Design review of an antibody Fv against a BppU N-terminal domain-containing protein

The target is a bacterial BppU N-terminal domain-containing protein.

Target sequence: MAVQKNWEVDQNTTFKFQVQYTEDDEVTPIDLTGATAKMQVRDTKGGSKLAFTLTSPLGGITIDGPTGTLSIVITPTQTNKLFYPKSSYDVMVIDSNGNKIKIVEGFMTLSRSVTI

Starting Fv sequence: VH: EVQLVESGGGLVQPGGSLRLSCAASGFSLSYFWMNWVRQAPGKGLEWVGEIKDKADGGTTHYAESVKGRFTISRDDSKNSLYLQMNSLKTEDTAVYYCARGYSSIFRIPRSGKHKYPWGQGTTVTVSS VL: DIVMTQTPLSLSVTPGQPASISCKSSQSLLDSYGNTRLNWVLQKPGQSPQRLIYEVSNRLSGVPDRFSGSGSGTDFTLKISRVEAEDVGVYYCMQDRDGLTFGQGTKLEIK

Computed backbone of the complex, before any changes:
Amino acid sequence: MAVQKNWEVDQNTTFKFQVQYTEDDEVTPIDLTGATAKMQVRDTKGGSKLAFTLTSPLGGITIDGPTGTLSIVITPTQTNKLFYPKSSYDVMVIDSNGNKIKIVEGFMTLSRSVTI
Amino acid sequence: EVQLVESGGGLVQPGGSLRLSCAASGFSLSYFWMNWVRQAPGKGLEWVGEIKDKADGGTTHYAESVKGRFTISRDDSKNSLYLQMNSLKTEDTAVYYCARGYSSIFRIPRSGKHKYPWGQGTTVTVSS
Amino acid sequence: DIVMTQTPLSLSVTPGQPASISCKSSQSLLDSYGNTRLNWVLQKPGQSPQRLIYEVSNRLSGVPDRFSGSGSGTDFTLKISRVEAEDVGVYYCMQDRDGLTFGQGTKLEIK
């Protein structure tokens, strides 16, 4: 079951965050060695207009397998593709056994840039 | 199961001392800042103070109303948080809660269910 | 210290009607990781406090979708779209960016 997490994002900026996949104690890492990840951001939840996609390992998502940590970097070009006040996102992980897991989902609330 | 259990409350005279304990189970206390919060009878919730985890320096901060009288400590090897209360006043009468605080990384438990544990509280009564 | 100012301090609501609670912070609740550290807490009569919403708008598991949080910067709102009898209690806004400071509380009662 995915965790809900919302972010505030400034348009035309680099946005970075990290999440760690853990056991239910919220401290013991789940080993994600061999996993891949994908994140999509859309103007509404469930398949409206796609703003951008991030992928591991070179498409904006870096996985530290042994620590279960995903480091996510959204570029200024990508944050400039956000036009609605609120966009939906999720992060899907495919583990080394091929299981698809939605680990986190939520909204990105946009602060529009004055400087272009 | 993620739990916090407070203990050590009781009746004490003004000017006295009391030590509260908070035992954590189902998670390691060492990765979190920890807080004490209190609620006087018929009043709202009031923050007492915090202690940071070791990675963030292990330092403490206190509400102005308790500075110099209360000391927060932690023992990560026993998974426990403590509140030493000295020079107690009648206005310190309250239910005392411990609460898990800040963690710098957003953690995603396998079940998808975050825990924001509060204890059931321990009652401190300061009266003659 | 971050001061949290909450209005109104009391609400009396007919069942089925909406309720809205406002909270203002004395400084930004945005932390260095991009998280806005605003929470809503409910204390039902005779119970320990329970968190309903974290980071402005995220409902915890088991919180009905008639509860919604919104806001940014220093201004935040909790809305209950249709109040039910089980919603009675005291609602606090709470920041956890630096310590755990609370608004004064809003007592919700049923008319």

All structures and shifts in binding described here are computed predictions, not measurements.

The first variant combines L:p.Gly34Asp and L:p.Tyr54Gln (H: and L: mark the binder's heavy and light chains, each numbered sequentially), and is predicted to be harmless. L:Gly34 only grazes target Trp7 and Glu8, while L:Tyr54 hydrogen-bonds to the backbone of target Gln4. Neither replacement holds a contact, so that bond seems dispensable. The starting design stays.

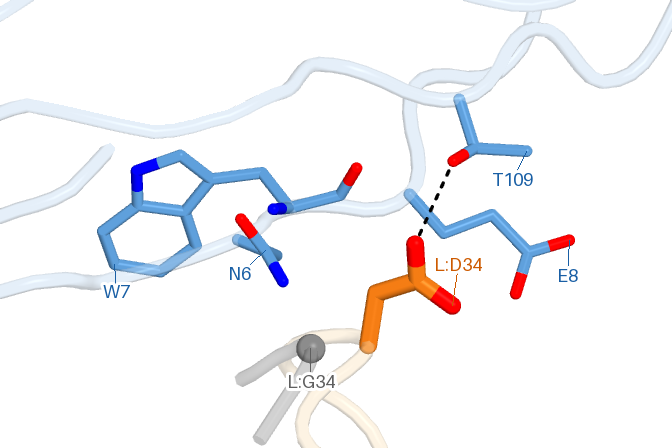
L:p.Gly34Asp near target Trp7 and Glu8, with the old residue gray, the new one orange and target residues blue. The close-ups each come from a single predicted structure, whose polar contacts are dashed; only those that persist from model to model count as bonds in the text.

With H:p.Ile105Val and H:p.Pro109Met, predicted affinity is lower. The shorter valine gives up isoleucine's packing along target Gln18, Val19 and Gln20. Methionine keeps proline's contact with target Glu26 and adds Asp24, but lacks the ring that restrains the backbone. Either change could be responsible.

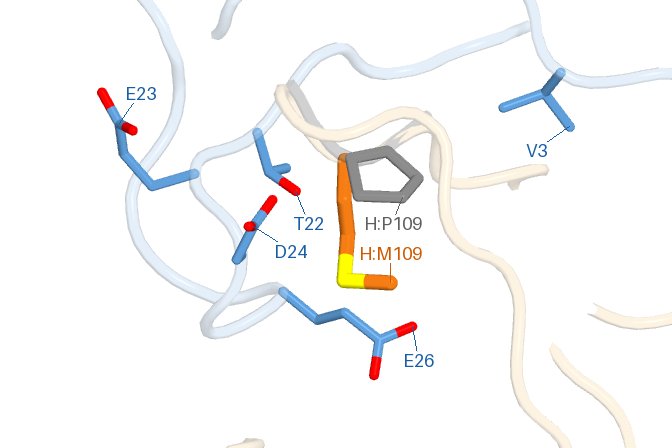
H:p.Pro109Met beside target Asp24 and Glu26.

Pairing H:p.Phe32Tyr with L:p.Leu30His leaves predicted affinity about the same. H:Phe32 rests against target Val27, whereas tyrosine only skims Glu26, and histidine loses leucine's faint touch on target Glu8. The pair is tolerated but not kept.

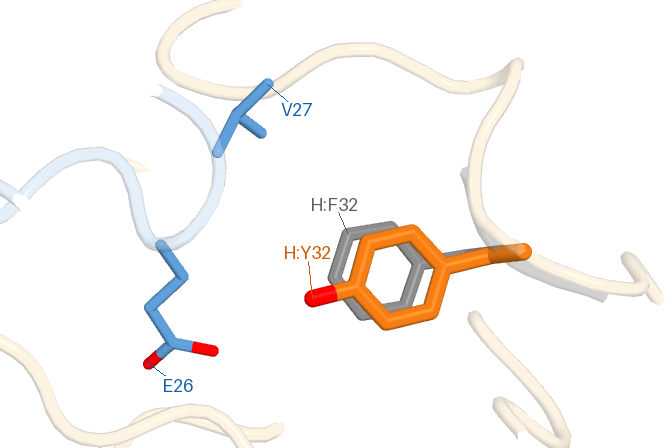
H:p.Phe32Tyr beside target Glu26 and Val27.

The variant carrying H:p.Arg107Tyr and L:p.Asn35Trp is a poorer predicted binder. H:Arg107 hydrogen-bonds to target Gln20 and the Glu26 backbone, and L:Asn35 bonds to target Lys5 and lies against Trp7. The new complex cannot be placed reliably, so it is only an inference that bulky aromatics suit one or both polar sites badly.

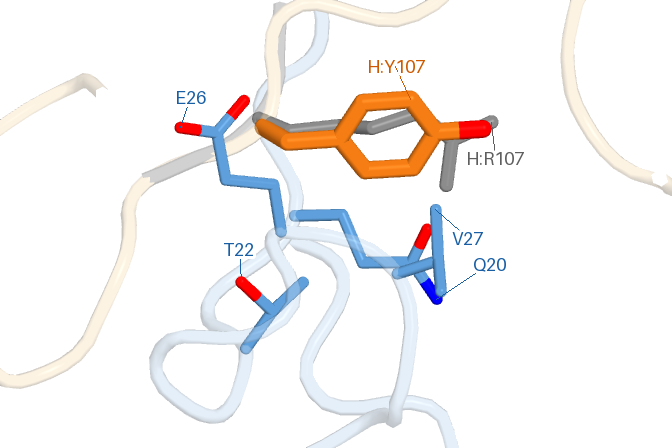
H:p.Arg107Tyr with target Gln20, Thr22 and Glu26.

Together, L:p.Leu30Val and L:p.Asn35Thr are predicted to be helpful. Valine settles against target Glu8, which leucine hardly reaches. Threonine keeps the hydrogen bond to target Lys5 and leans on that lysine instead of Trp7. Compact, branched side chains may fit this part of CDR-L1 better, though this variant cannot divide the credit. It becomes the best design so far.

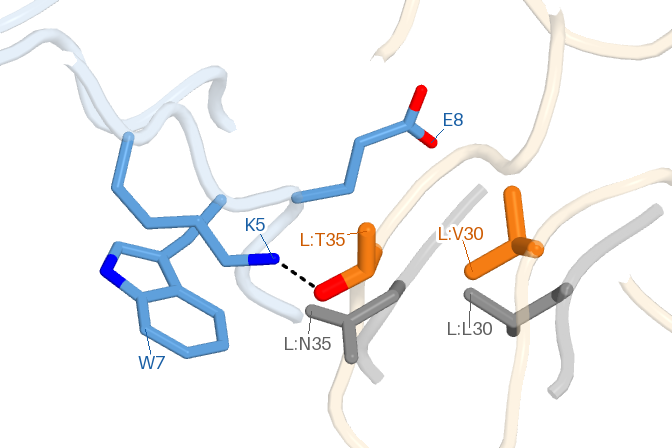
L:p.Asn35Thr and L:p.Leu30Val with target Lys5, Trp7 and Glu8.

On its own, H:p.Pro109Gly is predicted to be very harmful. Proline sits against target Glu26, and with glycine no dependable binding arrangement emerges. Exchanging the most constrained residue for the most flexible probably loosens CDR-H3, whose neighbouring residues pair with the target backbone.

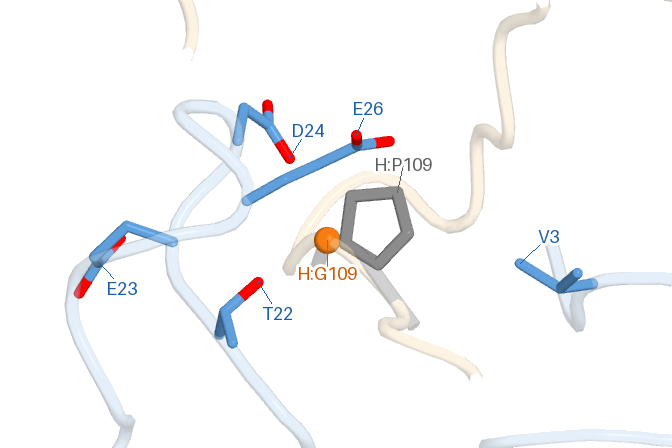
H:p.Pro109Gly near target Val3, Asp24 and Glu26.

Combining H:p.Gly112His with L:p.Tyr33Phe gives a much poorer predicted binder. The glycine only brushes target Met1 and Val3, and the tyrosine is similarly marginal at target Trp7 and Phe15. These slight contacts do not explain the drop, and the variant's structure is too uncertain to interpret.

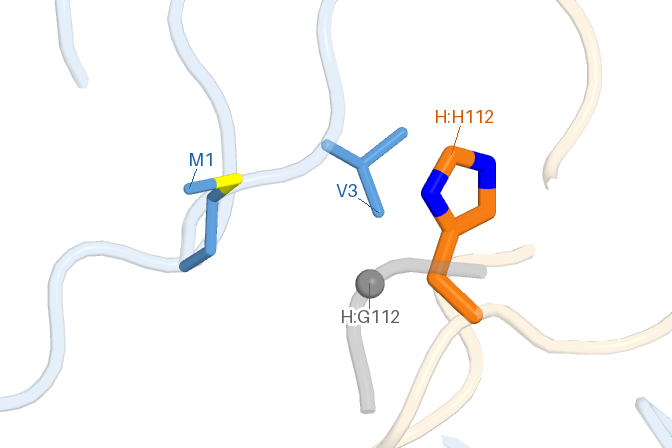
H:p.Gly112His near target Met1 and Val3.

After H:p.Arg107Asn and H:p.Ser111Tyr, predicted affinity is much lower. The arginine spans target Gln20, Thr22 and Glu26, while the serine holds target Asp24 through both backbone and side chain. No trustworthy complex is predicted. Losing a positive charge beside this acidic loop, or crowding it with a ring, could each be costly.

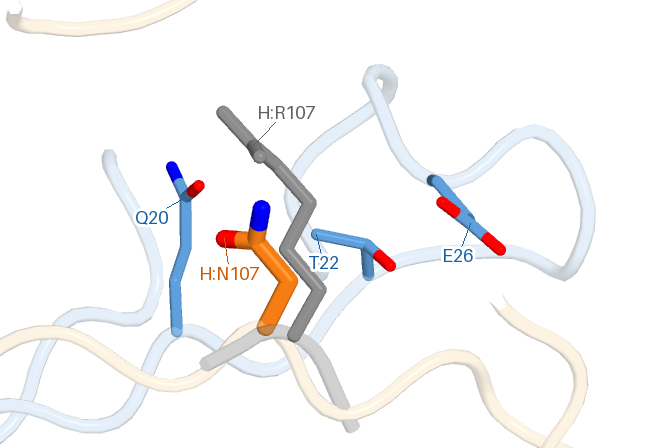
H:p.Arg107Asn with target Gln20, Thr22 and Glu26.

The variant with H:p.Ser28Thr and L:p.Asn58Ile is a much better predicted binder and becomes the best design so far. H:Thr28, like serine, just grazes target Val27. L:Ile58 still lies against target Gln4 but gives up asparagine's hydrogen bond to its backbone. Elsewhere, H:Pro109 reaches target Val3 and H:Arg110 gains a backbone bond with target Met1, while L:Thr36 loses its bond to target Glu8. The gain may come from a resettling of the interface, since the local contacts explain little.

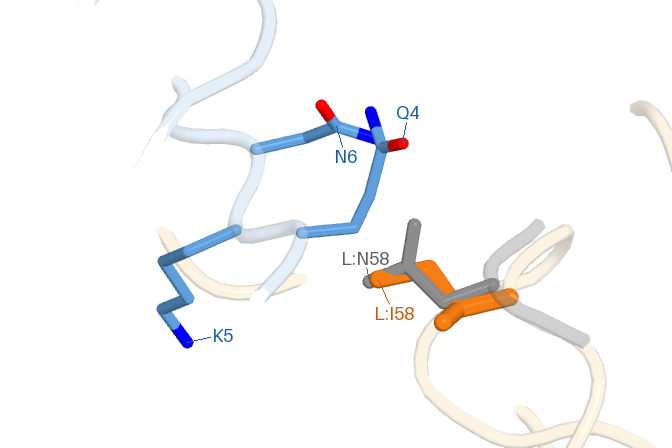
L:p.Asn58Ile beside target Gln4, Lys5 and Asn6.

The single change H:p.Ser30Glu is predicted to be strongly harmful. Neither residue at this CDR-H1 position keeps contact with the target, though the bond between H:Arg110 and target Met1 disappears. Longer-range repulsion from the acidic target loop, Glu23 to Glu26, is a possible cause.

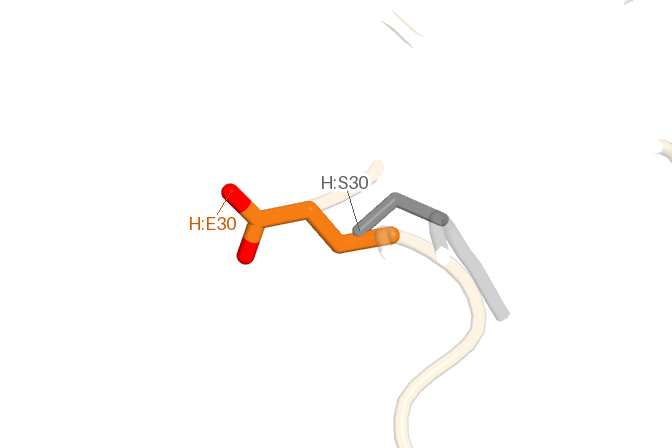
H:p.Ser30Glu, with no target residue near enough to draw.

Introducing H:p.Phe106Asn and H:p.Arg110Lys lowers predicted affinity. Asparagine adds hydrogen bonds to target Lys5 and the Gln18 backbone but loses phenylalanine's contact with Val3. Lysine preserves the salt bridge to target Glu23, while the backbone bond with target Met1 passes to H:Gly112. The new polar bonds may not repay the lost hydrophobic packing, although neither change is tested alone.

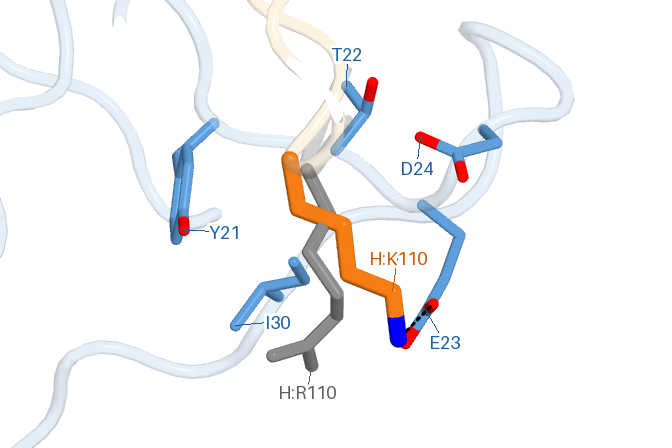
H:p.Arg110Lys among target Tyr21, Glu23, Asp24 and Ile30.

The reversions L:p.Val30Leu and L:p.Ile58Asn make a poorer predicted binder. Leucine still meets target Glu8, but asparagine only skims target Gln4 and Asn6, and H:Arg110 loses its bond with target Met1. Because H:Thr28 remains, at least one of L:Val30 and L:Ile58 appears to contribute.

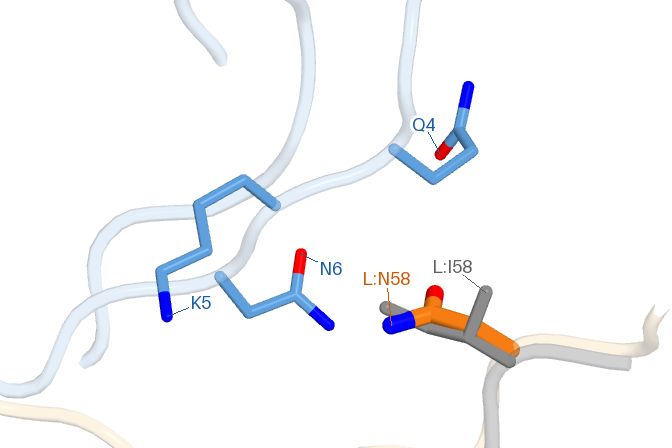
L:p.Ile58Asn beside target Gln4, Lys5 and Asn6.

With the reversion L:p.Thr35Asn alone, predicted affinity is far lower, which isolates a benefit from threonine. Both residues hydrogen-bond to target Lys5, so that bond does not explain the difference. The link from H:Arg110 to target Met1 is again lost, suggesting that threonine influences how the whole Fv sits.

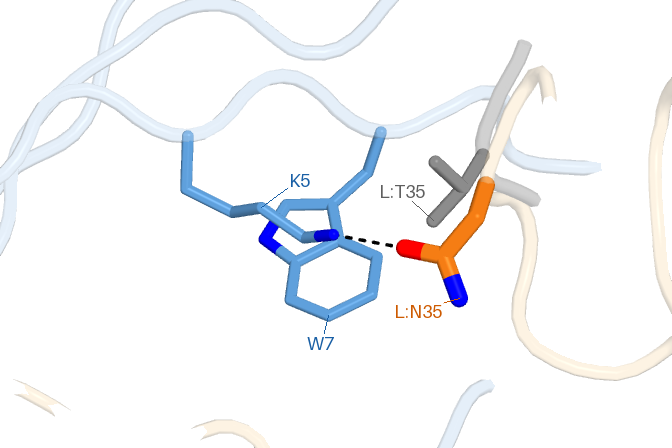
L:p.Thr35Asn with target Lys5 and Trp7.

The change H:p.His114Lys is predicted to be helpful. Histidine's hydrogen bond to target Glu26 becomes a salt bridge, and the lysine also lies against target Val3. A long, reliably positive side chain plausibly serves both the carboxylate and its nonpolar neighbour. Although H:Arg107 loses contact with target Thr22 and its bond to the Glu26 backbone, this is now the best design so far.

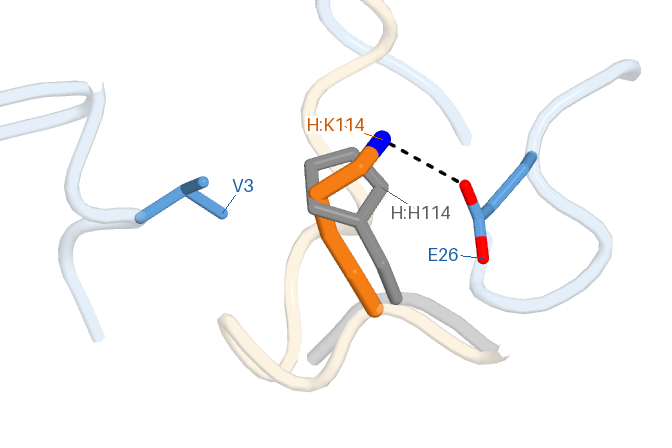
H:p.His114Lys with target Val3 and Glu26.

Adding H:p.Ile105Leu and H:p.Gly112Lys is predicted to be harmless, and neither is carried forward. Leucine lies along target Gln18 to Gln20, where isoleucine now makes little contact, and lysine firms up glycine's light touch on target Ala2 and Val3. H:Pro109 meanwhile loses target Val3 and Asp24, perhaps cancelling the gains. H:Gly112 is evidently replaceable in this setting.

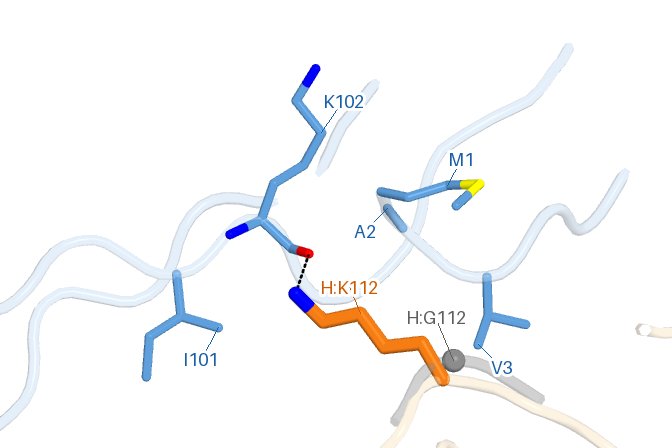
H:p.Gly112Lys near target Met1, Ala2 and Val3.

The variant bearing H:p.Pro109Arg is a far poorer predicted binder. Arginine keeps contact with target Asp24 and Glu26 and bonds to the Asp24 backbone, but loses Val3. Its neighbour H:Arg110 lets go of target Met1 and Tyr21. Taken with the methionine and glycine variants, this suggests that proline's shape matters more here than a complementary charge.

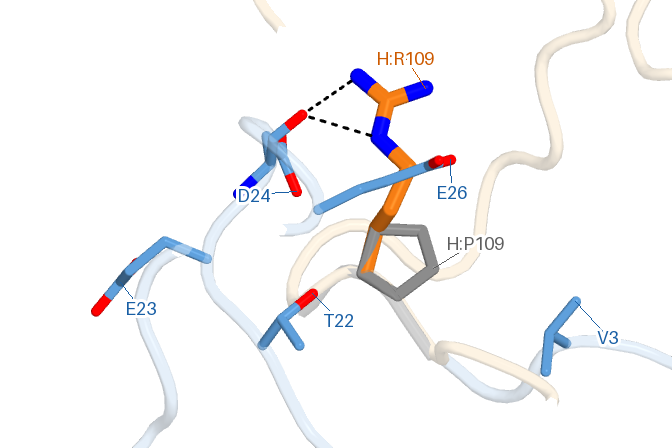
H:p.Pro109Arg near target Val3, Asp24 and Glu26.

With H:p.Phe32Ile, predicted affinity is lower. The phenyl ring rests on target Glu26 and Val27, while isoleucine holds neither, and H:Arg110 again loses target Met1 and Tyr21. Since tyrosine is tolerated in an earlier pair despite little contact, an aromatic ring here may also support the neighbouring loops.

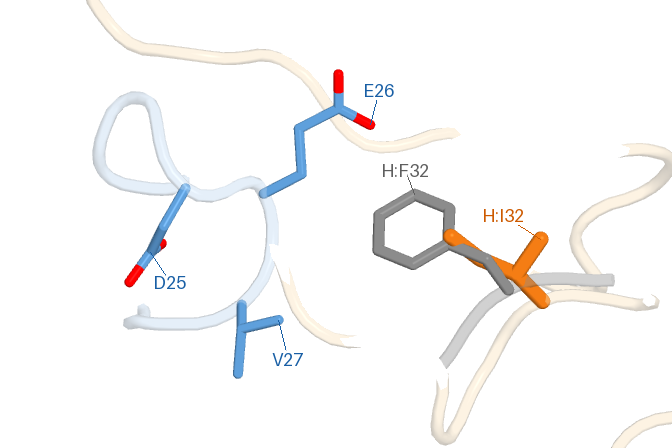
H:p.Phe32Ile near target Asp25, Glu26 and Val27.

The best design overall carries H:p.Ser28Thr, H:p.His114Lys, L:p.Leu30Val, L:p.Asn35Thr and L:p.Asn58Ile. It is a much better predicted binder than the starting Fv, and its interface is modelled with confidence.

Final sequence: VH: EVQLVESGGGLVQPGGSLRLSCAASGFTLSYFWMNWVRQAPGKGLEWVGEIKDKADGGTTHYAESVKGRFTISRDDSKNSLYLQMNSLKTEDTAVYYCARGYSSIFRIPRSGKKKYPWGQGTTVTVSS VL: DIVMTQTPLSLSVTPGQPASISCKSSQSLVDSYGTTRLNWVLQKPGQSPQRLIYEVSIRLSGVPDRFSGSGSGTDFTLKISRVEAEDVGVYYCMQDRDGLTFGQGTKLEIK

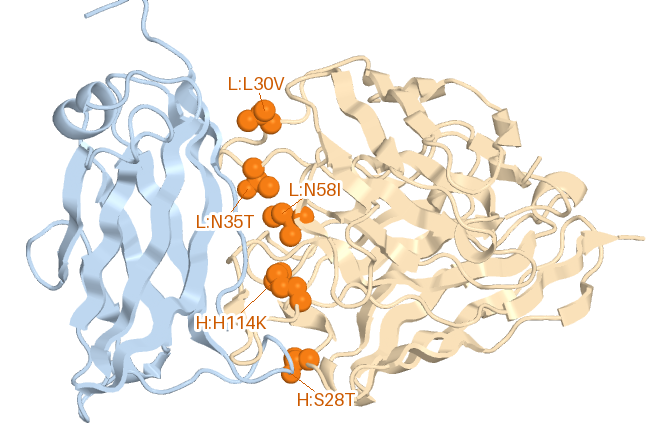
The final complex, with the target pale blue, the binder pale orange and side chains that differ from the start as orange spheres.

The predictions favor a binder whose CDR-H3 pairs backbone to backbone with the target strand at Gln20 and Thr22. Hydrophobic H:Phe106 and H:Ile108 cover target Val3 and Val19, with the isoleucine extending to Tyr21, Ile103 and Val104, and H:Pro109 probably holds the loop in shape. The acidic target loop is best met by positive charges and hydrogen-bond donors: H:Arg110 at Glu23, a small H:Ser111 at Asp24, and H:Arg100, H:Arg107 and H:Lys114 around Glu26. An aromatic at H:32 is preferred nearby.

On the light chain, the predictions favor threonine at L:35, which joins L:Glu55 in holding target Lys5. Aliphatic L:Val30 and L:Ile58, against target Glu8 and Gln4, are supported only by paired changes. The clearest things to avoid are replacing H:Pro109, placing glutamate at H:30, restoring asparagine at L:35 and removing the ring at H:32. Replacing H:Arg107, H:Phe106 or H:Arg110 also looks risky, though none is changed alone. The backbone bond between H:Arg110 and target Met1 is worth checking even after distant changes, because its loss repeatedly accompanies lower predicted affinity.